# Shaping a helical minibinder against a sensory rhodopsin transducer

The starting design was an 80-residue helical minibinder that lay against the β-strands and nearby loops of a sensory rhodopsin transducer from Bacillota. All structures here were modeled, so every effect on binding should be read as a prediction rather than a measurement.

Target sequence: MQETTYSRWLISDMYYPSESIEGPIKSHEAICVLNTNDQDAGLTITLYFEDREPMQLAPQRCPARRNVHIRMDEARTADGSGVPMDTPYAAVVESTQPVAVQYSRADARQRALGIMTTIAQPMG

Starting binder: GRRRRIERRLRRSLRERFLAVAERAKNPQAREIARAYARNGGASYADMFEGAADPEEAADYMIETDFPRLVDSFVRVYGQ

Here is the predicted structure of the unmutated complex.
């Protein structure tokens, strides 16, 4: 039986562009967490960059039996710093419960739609 | 309104797709997660269309192209 309970997840190749053009969508990124457990999930999200030290977001939570969408344009560290725009990064999501993690990206830098939604990569 | 109609289209598409995944899943945990996706999908995507000149075109793209890709990634991670 394939393992299907994971509490640590990788999202590679994230990018929050500052540009959007007029068109069908505006640029967004979100980390989407689904908690099917009867207990709340505490989430620790750490961002990794090519050229600077990792950034840990303020603690996040996904309540029992709920999903949450953590928008990267709204996310902050505990001291109030935002996710840098126009900067490649990756995220590691760690959870106190086994959760499912999805990444959603809408990239509106071109007139062609750049929507991507995918399940993240499990790490254990 | 138009936003609510688009949300219903997206929710219906995700529900149908993930119920089909759940029906075919051999792993009970994967089945449970697929059913949860079927119940909880769709609503958050409407924000992607805020300010869009053609939100129906964006919804069509998600339903026809993006959601099948999401299902494929689900199957890659959780198996059938």
């Amino acid at each position: 039986m394939q393992e299907t309970t994971y509490s640590r997840w990788l999202i590679s190749d994230m990018y929050y562009p500052s540009e959007s053009i007029e068109g069908p969508i505006k640029s967004h990124e979100a980390i989407c967490v689904l908690n099917t457990n009867d207990q709340d999930a505490g989430l620790t999200i750490t961002l990794y960059f090519e050229d600077r030290e990792p950034m840990q977001l303020a603690p996040q939570r996904c309540p029992a039996r709920r999903n949450v969408h953590i928008r990267m344009d709204e996310a902050r560290t505990a001291d109030g710093s935002g996710v840098p725009m126009d900067t490649p990064y990756a995220a590691v999501v760690e959870s106190t419960q086994p959760v499912a993690v999805q990444y959603s990206r809408a990239d509106a830098r071109q007139r062609a739609l750049g929507i991507m939604t995918t399940i993240a990569q499990p790490m254990g | 309104g138009r936003r609510r109609r688009i949300e219903r289209r997206l929710r219906r598409s995700l529900r149908e797709r993930f119920l089909a995944v759940a029906e075919r899943a051999k792993n009970p945990q994967a089945r449970e997660i697929a059913r949860a996706y079927a119940r909880n999908g769709g609503a958050s995507y409407a924000d992607m269309f805020e300010g869009a000149a053609d939100p129906e075109e964006a919804a069509d793209y998600m339903i026809e192209t993006d959601f099948p890709r999401l299902v494929d990634s689900f199957v890659r991670v959780y198996g059938q």

The binder's fourth helix ran along the target's strand from Ile115 to Ile119, with Asp66 and Ser73 supplying hydrogen bonds and Leu70 and Phe74 adding hydrophobic contact. Its second helix set Tyr37 against the target's Leu34, Ala100 and Ile119, while its third reached His69, Ser104 and Ala106. The binder's Asn27, Gln29 and Tyr78 met the target's N-terminal segment.

Each design below was made from the best one so far, the current lead, and compared with it.

## The third and fourth helices

The first design carried M48L, probably a neutral change for binding. The binder's Met48 had rested on the target's Ser104 and Ala106, and leucine kept Ala106 while exchanging Ser104 for His28. One medium-sized hydrophobic side chain apparently served as well as another, and the starting design remained the lead.

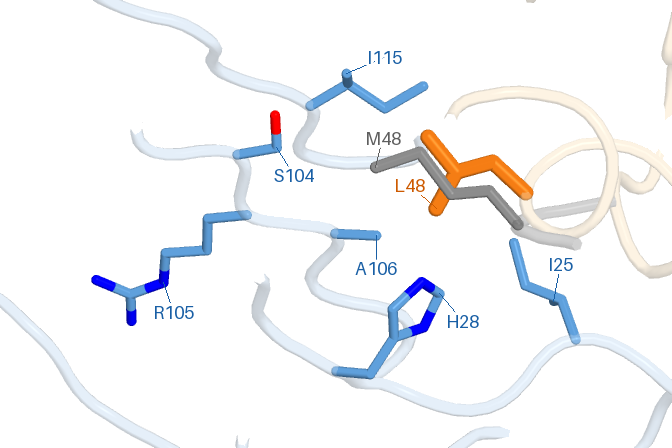
M48L near the target's His28, Ser104 and Ala106, with the old side chain in gray, the new one in orange and target residues in blue. Here and below, any dashes link polar atoms that lie close in one sampled model; the text follows the consensus of the predictions, so the two can differ.

Following Q29A/M62A/L70D, the binder was predicted to bind far more weakly. Gln29 had hydrogen-bonded to the target's Thr4, Met62 had touched Ile115, and Leu70 had nestled against Gln102, Thr118 and Ile119. The variant could not be placed reliably on the target. Burying a charged aspartate in place of leucine is a plausible cause, although both alanines also removed interacting side chains.

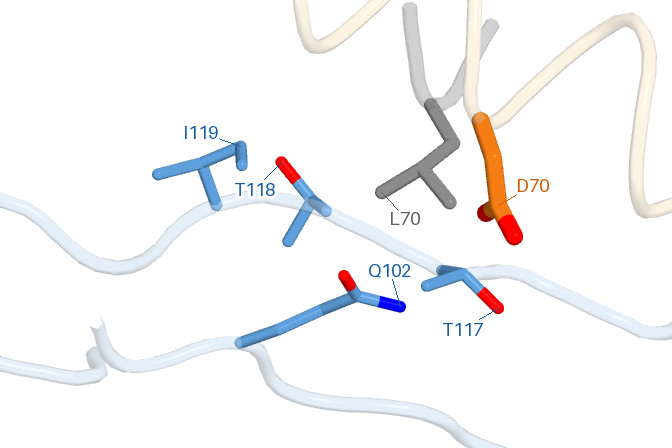
L70D among the target's Gln102, Thr117, Thr118 and Ile119.

Y61F left predicted binding about unchanged and was not kept. The binder's Tyr61 had lain against the target's Leu113 and Ile115, whereas phenylalanine touched only Ile115. Elsewhere, the binder's Glu32 gained a salt bridge to Arg65, and Met48 slipped off Ser104. The tyrosine hydroxyl seemed dispensable.

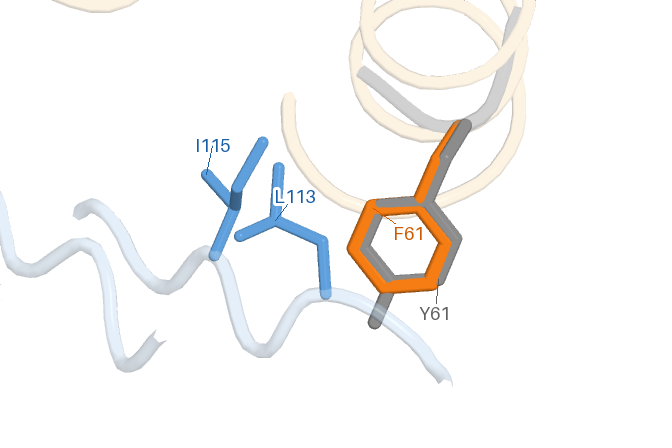
Y61F beside the target's Leu113 and Ile115.

## The second helix and the Leu34 patch

Incorporating Y37W was expected to reduce affinity sharply. The binder's Tyr37 had fitted against the target's Leu34, Ala100 and Ile119, but with tryptophan no dependable binding arrangement emerged. Since this was the only mutation, the result suggests that the site could not accommodate the larger ring system, or that it depended on something particular to tyrosine.

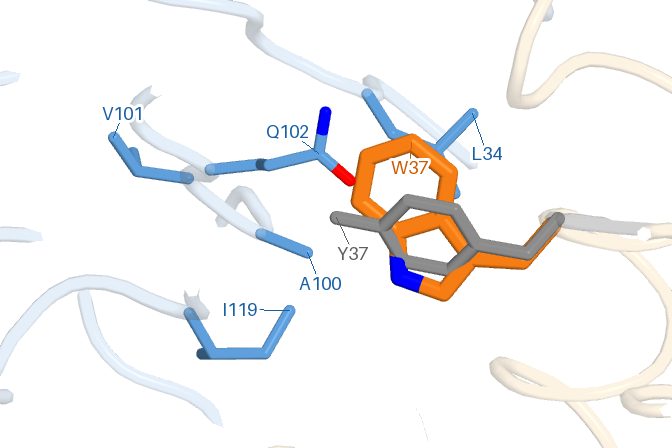
Y37W with the target's Leu34, Ala100, Gln102 and Ile119.

The Y37V/S73N design fell far short of the current lead in the predictions, and its position on the target was uncertain. Valine is probably too short to span the patch that Tyr37 covered. Asparagine may also have disturbed the hydrogen bonds from the binder's Ser73 to the target's Thr118 and the Ile119 backbone, so the blame could not be assigned.

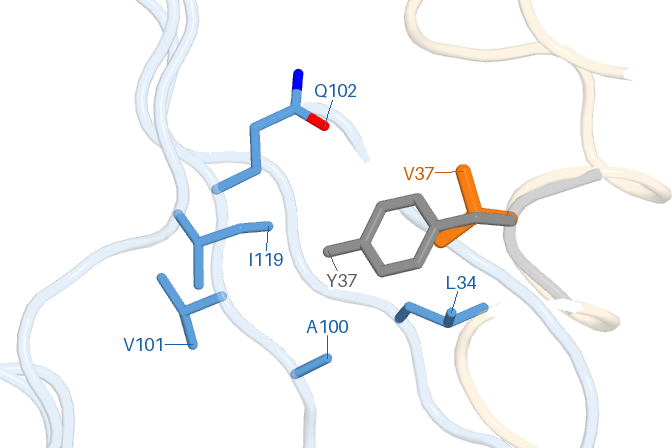
Y37V, laid onto the earlier design's pose, near the target's Leu34, Ala100 and Ile119.

The computed effect of A36L/R69E on binding was a large reduction. The binder's Ala36 had only grazed the target's Leu34 and Thr36, and Arg69 had just brushed Ile115, Met116 and Thr117. Such light contacts do not explain why the model lost a convincing complex. Leucine may have crowded a narrow gap, or the charge reversal may have been costly.

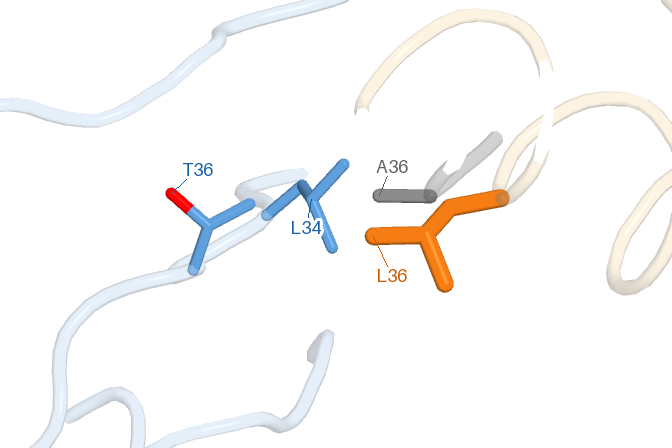
A36L facing the target's Leu34 and Thr36.

Next came N40I, probably a better binder. The binder's Asn40 had hardly reached the target's Leu34 and Asn67, while isoleucine settled against both. A branched hydrophobic side chain likely filled spare room at the edge of the patch. This design became the current lead.

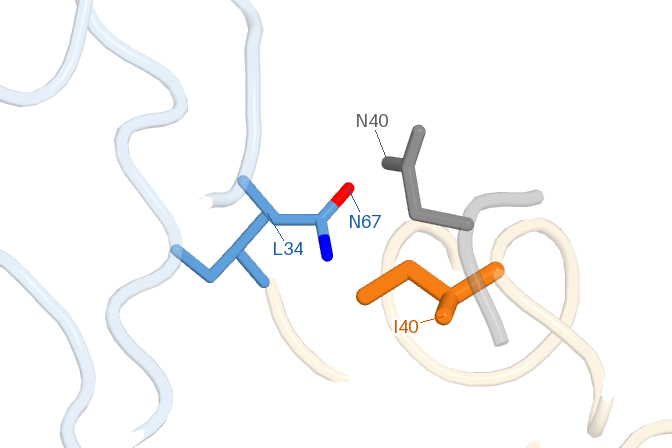
N40I beside the target's Leu34 and Asn67.

## The histidine patch and the N-terminal segment

With S44R added, the binder was predicted to hold the target more strongly. In the current lead, the binder's Ser44 made only glancing contact with the target's His69, and the longer arginine lay against it. That reach may have outweighed a loss elsewhere, as the binder's Asp66 gave up its contact with Met116 and its hydrogen bond to the Thr117 backbone. Arg44 was carried forward alongside Ile40.

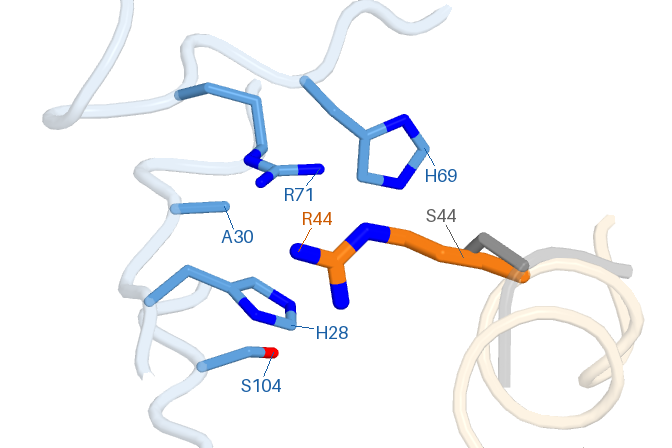
S44R among the target's His28, His69, Arg71 and Ser104.

A36M/Y78N greatly weakened predicted binding. The binder's Ala36 by now sat against the target's Leu34, and Tyr78 covered Thr4, Tyr6 and Trp9. No trustworthy arrangement was found for the variant. Asparagine probably could not replace the aromatic surface, and methionine, like leucine earlier, may have been too bulky at position 36, but neither was tested alone.

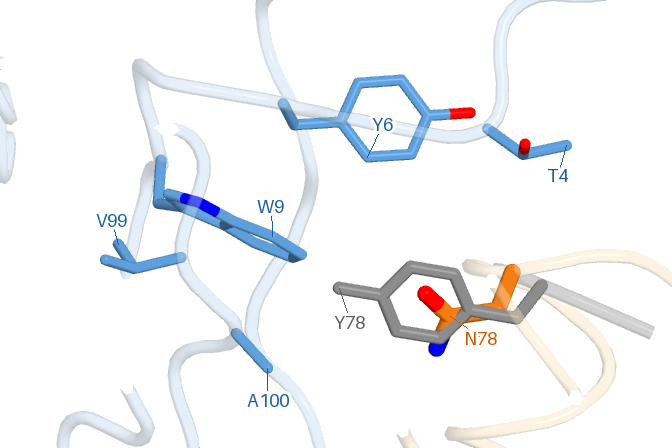
Y78N, laid onto the earlier design's pose, near the target's Thr4, Tyr6 and Trp9.

Introducing F18W/Q29N/M48L was expected to boost affinity, and the design took over as lead. The binder's Phe18 had made no consistent target contact, and tryptophan only skimmed Gln102. Asn29 kept Gln29's contact with Thr5 and added a hydrogen bond to the Thr4 backbone. Leu48 retained Ile115 but left the His28 and Ala106 that methionine had been touching.

Elsewhere in the binder, Ile33 met the target's Ala100 as Tyr37 shifted from there to Gln102. Tyr45 lost its hydrogen bond to Gln102, and Asp66 recovered its bond to the Thr117 backbone. M48L had been neutral in the starting design, which hints that the other mutations mattered more, though neither was isolated.

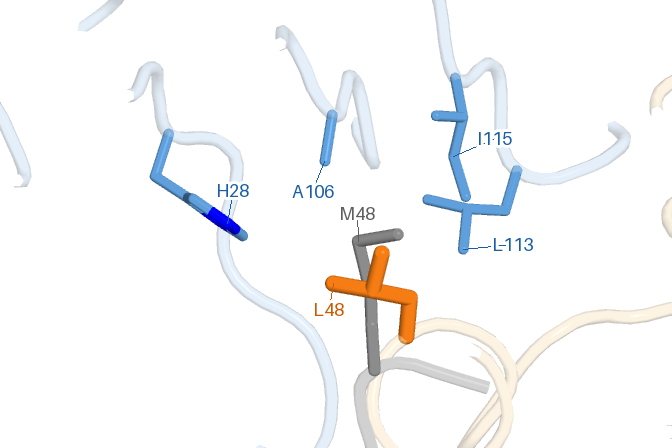
M48L near the target's His28, Ala106, Leu113 and Ile115.

## Along the Ile115 strand and around Pro24

In the models, E50F/A58M/L70N underperformed the current lead. The binder's Phe50 lost the contact Glu50 had with the target's Pro24, while Met58 reached Leu113 and Ile115, which alanine had not. Asn70 kept Thr117 and Thr118 and hydrogen-bonded to the Ile119 backbone, but lacked leucine's packing against Gln102 and Ile119. The binder's Tyr61 also gained a hydrogen bond to the Ile115 backbone, and Val77 lost its backbone bond to Tyr6. As with aspartate earlier, a polar residue at position 70 may have been the liability.

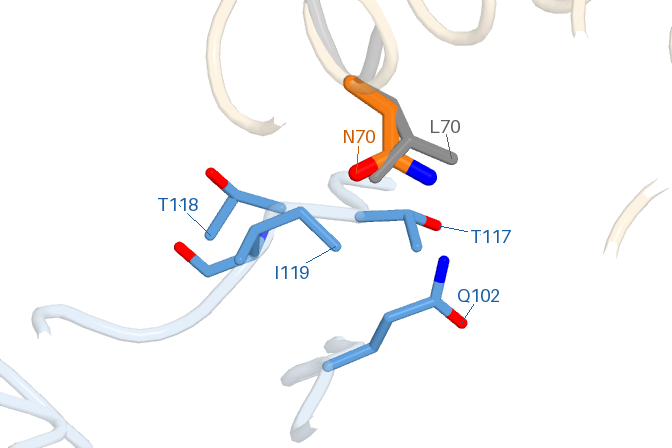
L70N among the target's Gln102, Thr117, Thr118 and Ile119.

The effect of E50Q on modeled binding was neutral, so the lead stood. The binder's glutamine let go of the target's Pro24, and the Val77 backbone bond to Tyr6 disappeared again. Neither those contacts nor the negative charge at position 50 appeared to count for much.

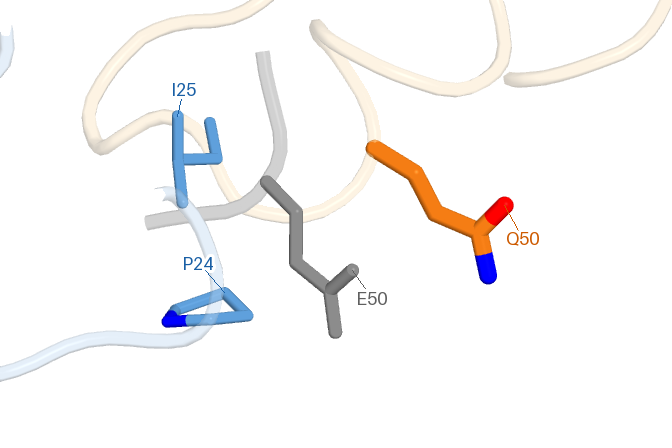
E50Q near the target's Pro24 and Ile25.

M62I, too, was probably neutral for binding and was left behind. The binder's isoleucine leaned on the target's Ile115 just as methionine had, suggesting that this spot accepted either hydrophobic shape.

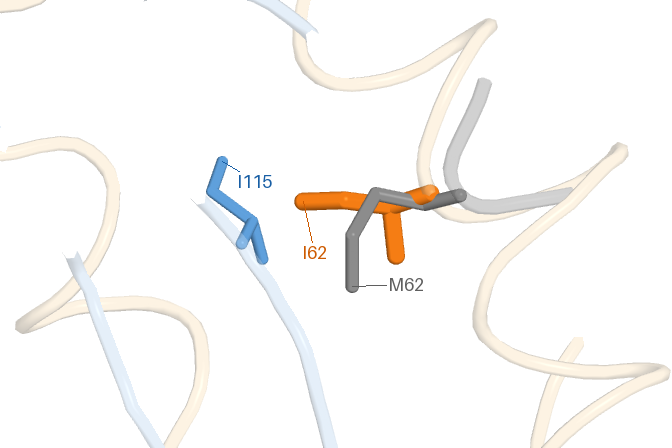
M62I next to the target's Ile115.

After F49M/E50K/D66F, the binder was predicted to bind more weakly. Met49 and Lys50 only brushed the target's Ile115 and Pro24, where Phe49 and Glu50 had made firmer contact. Phe66 packed against Ile115 and Met116, and the binder's Leu48 picked up Ile25, but Asp66's hydrogen bond to the Thr117 backbone was gone. A phenyl ring cannot satisfy a backbone polar group, which may explain part of the decline, though the Arg44 design had improved without that bond.

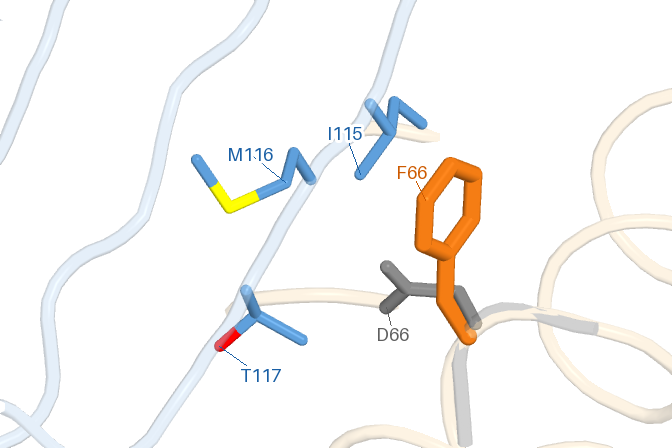
D66F along the target's Ile115, Met116 and Thr117.

## Around Ile119 and the third helix

Y37R/S73Q weakened computed binding by a wide margin. The binder's Arg37 hydrogen-bonded to the target's Gln102 but abandoned tyrosine's packing on Leu34, Gln102 and Ile119. Gln73 preserved serine's hydrogen bonds to Thr118 and the Ile119 backbone. Elsewhere, the binder's Tyr45 and Arg69 gained contacts with Thr117, while Val77 came off Ile119. With position 73 still engaged, losing the ring at 37 looked the likelier cause, in keeping with the earlier tyrosine replacements.

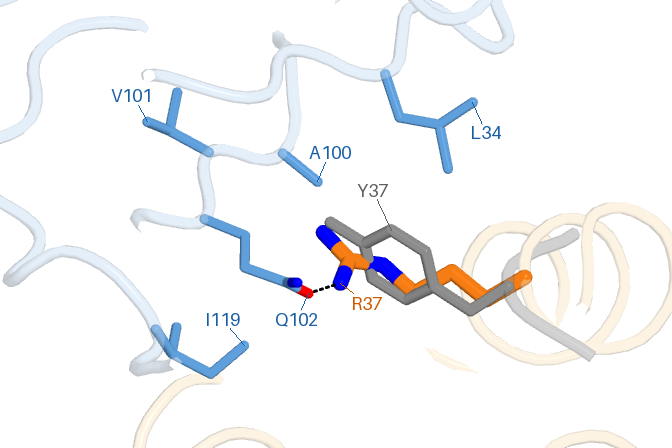
Y37R with the target's Leu34, Ala100, Gln102 and Ile119.

Incorporating F49L/E50D was expected to raise affinity, and both mutations were kept. The binder's Phe49 and Glu50 had touched the target's Ile115 and Pro24, yet neither smaller replacement made lasting contact, and Val77 again lost its backbone bond to Tyr6. The gains lay nearby, where the binder's Arg44 hydrogen-bonded to His28 and Ser104, and Leu48 reached Leu113. Trimming these side chains may have let the third helix settle more favorably.

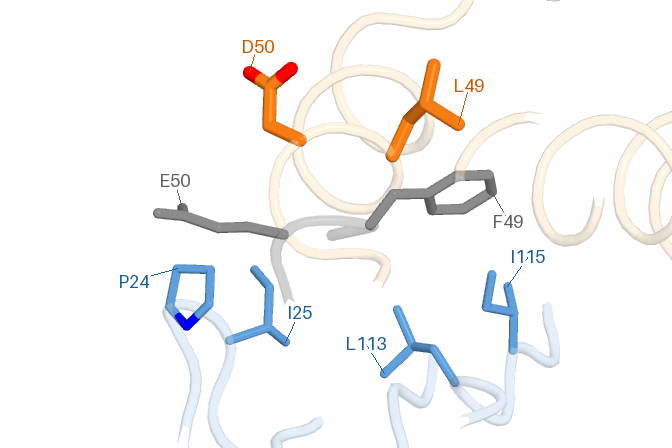
F49L/E50D near the target's Pro24, Ile25, Leu113 and Ile115.

## The assembled interface

That design was the best overall, combining F18W/Q29N/N40I/S44R/M48L/F49L/E50D. It was predicted to bind far better than the start, and its interface was modeled with confidence.

Final binder: GRRRRIERRLRRSLRERWLAVAERAKNPNAREIARAYARIGGARYADLLDGAADPEEAADYMIETDFPRLVDSFVRVYGQ

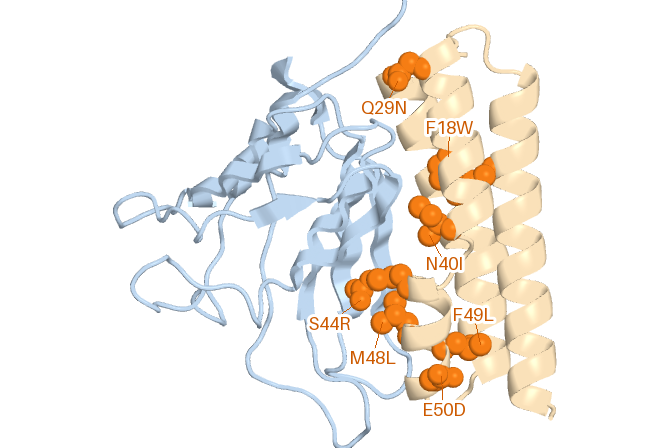
The final complex, with the target in pale blue, the binder in pale orange and side chains that differ from the start as orange spheres.

## What this target wants

The predictions favor a hydrophobic center over the target's Leu34 and Ile119, built from the binder's Tyr37, Leu70 and Phe74. Val77 and Tyr78 extend it onto Tyr6 and Trp9, and isoleucine at position 40 adds packing near Asn67. Around the target's Ile115, the models accept some variety: methionine or leucine at binder position 48, tyrosine or phenylalanine at 61, and methionine or isoleucine at 62.

They also favor polar side chains within reach of specific partners. The binder's Asp66 and Ser73 bond to the target's Thr117 to Ile119 stretch, Asn27 and Asn29 hold Thr4, and the long Arg44 reaches His28 and Ser104. In the final model, the binder's Glu32 and Glu57 pair with Arg65 and Arg111 at the rim.

The clearest change to avoid is replacing Tyr37. The predictions also argue against polar residues at binder position 70, bulk at 36, and giving up Asp66 or Tyr78, although those warnings rest on designs with several mutations at once.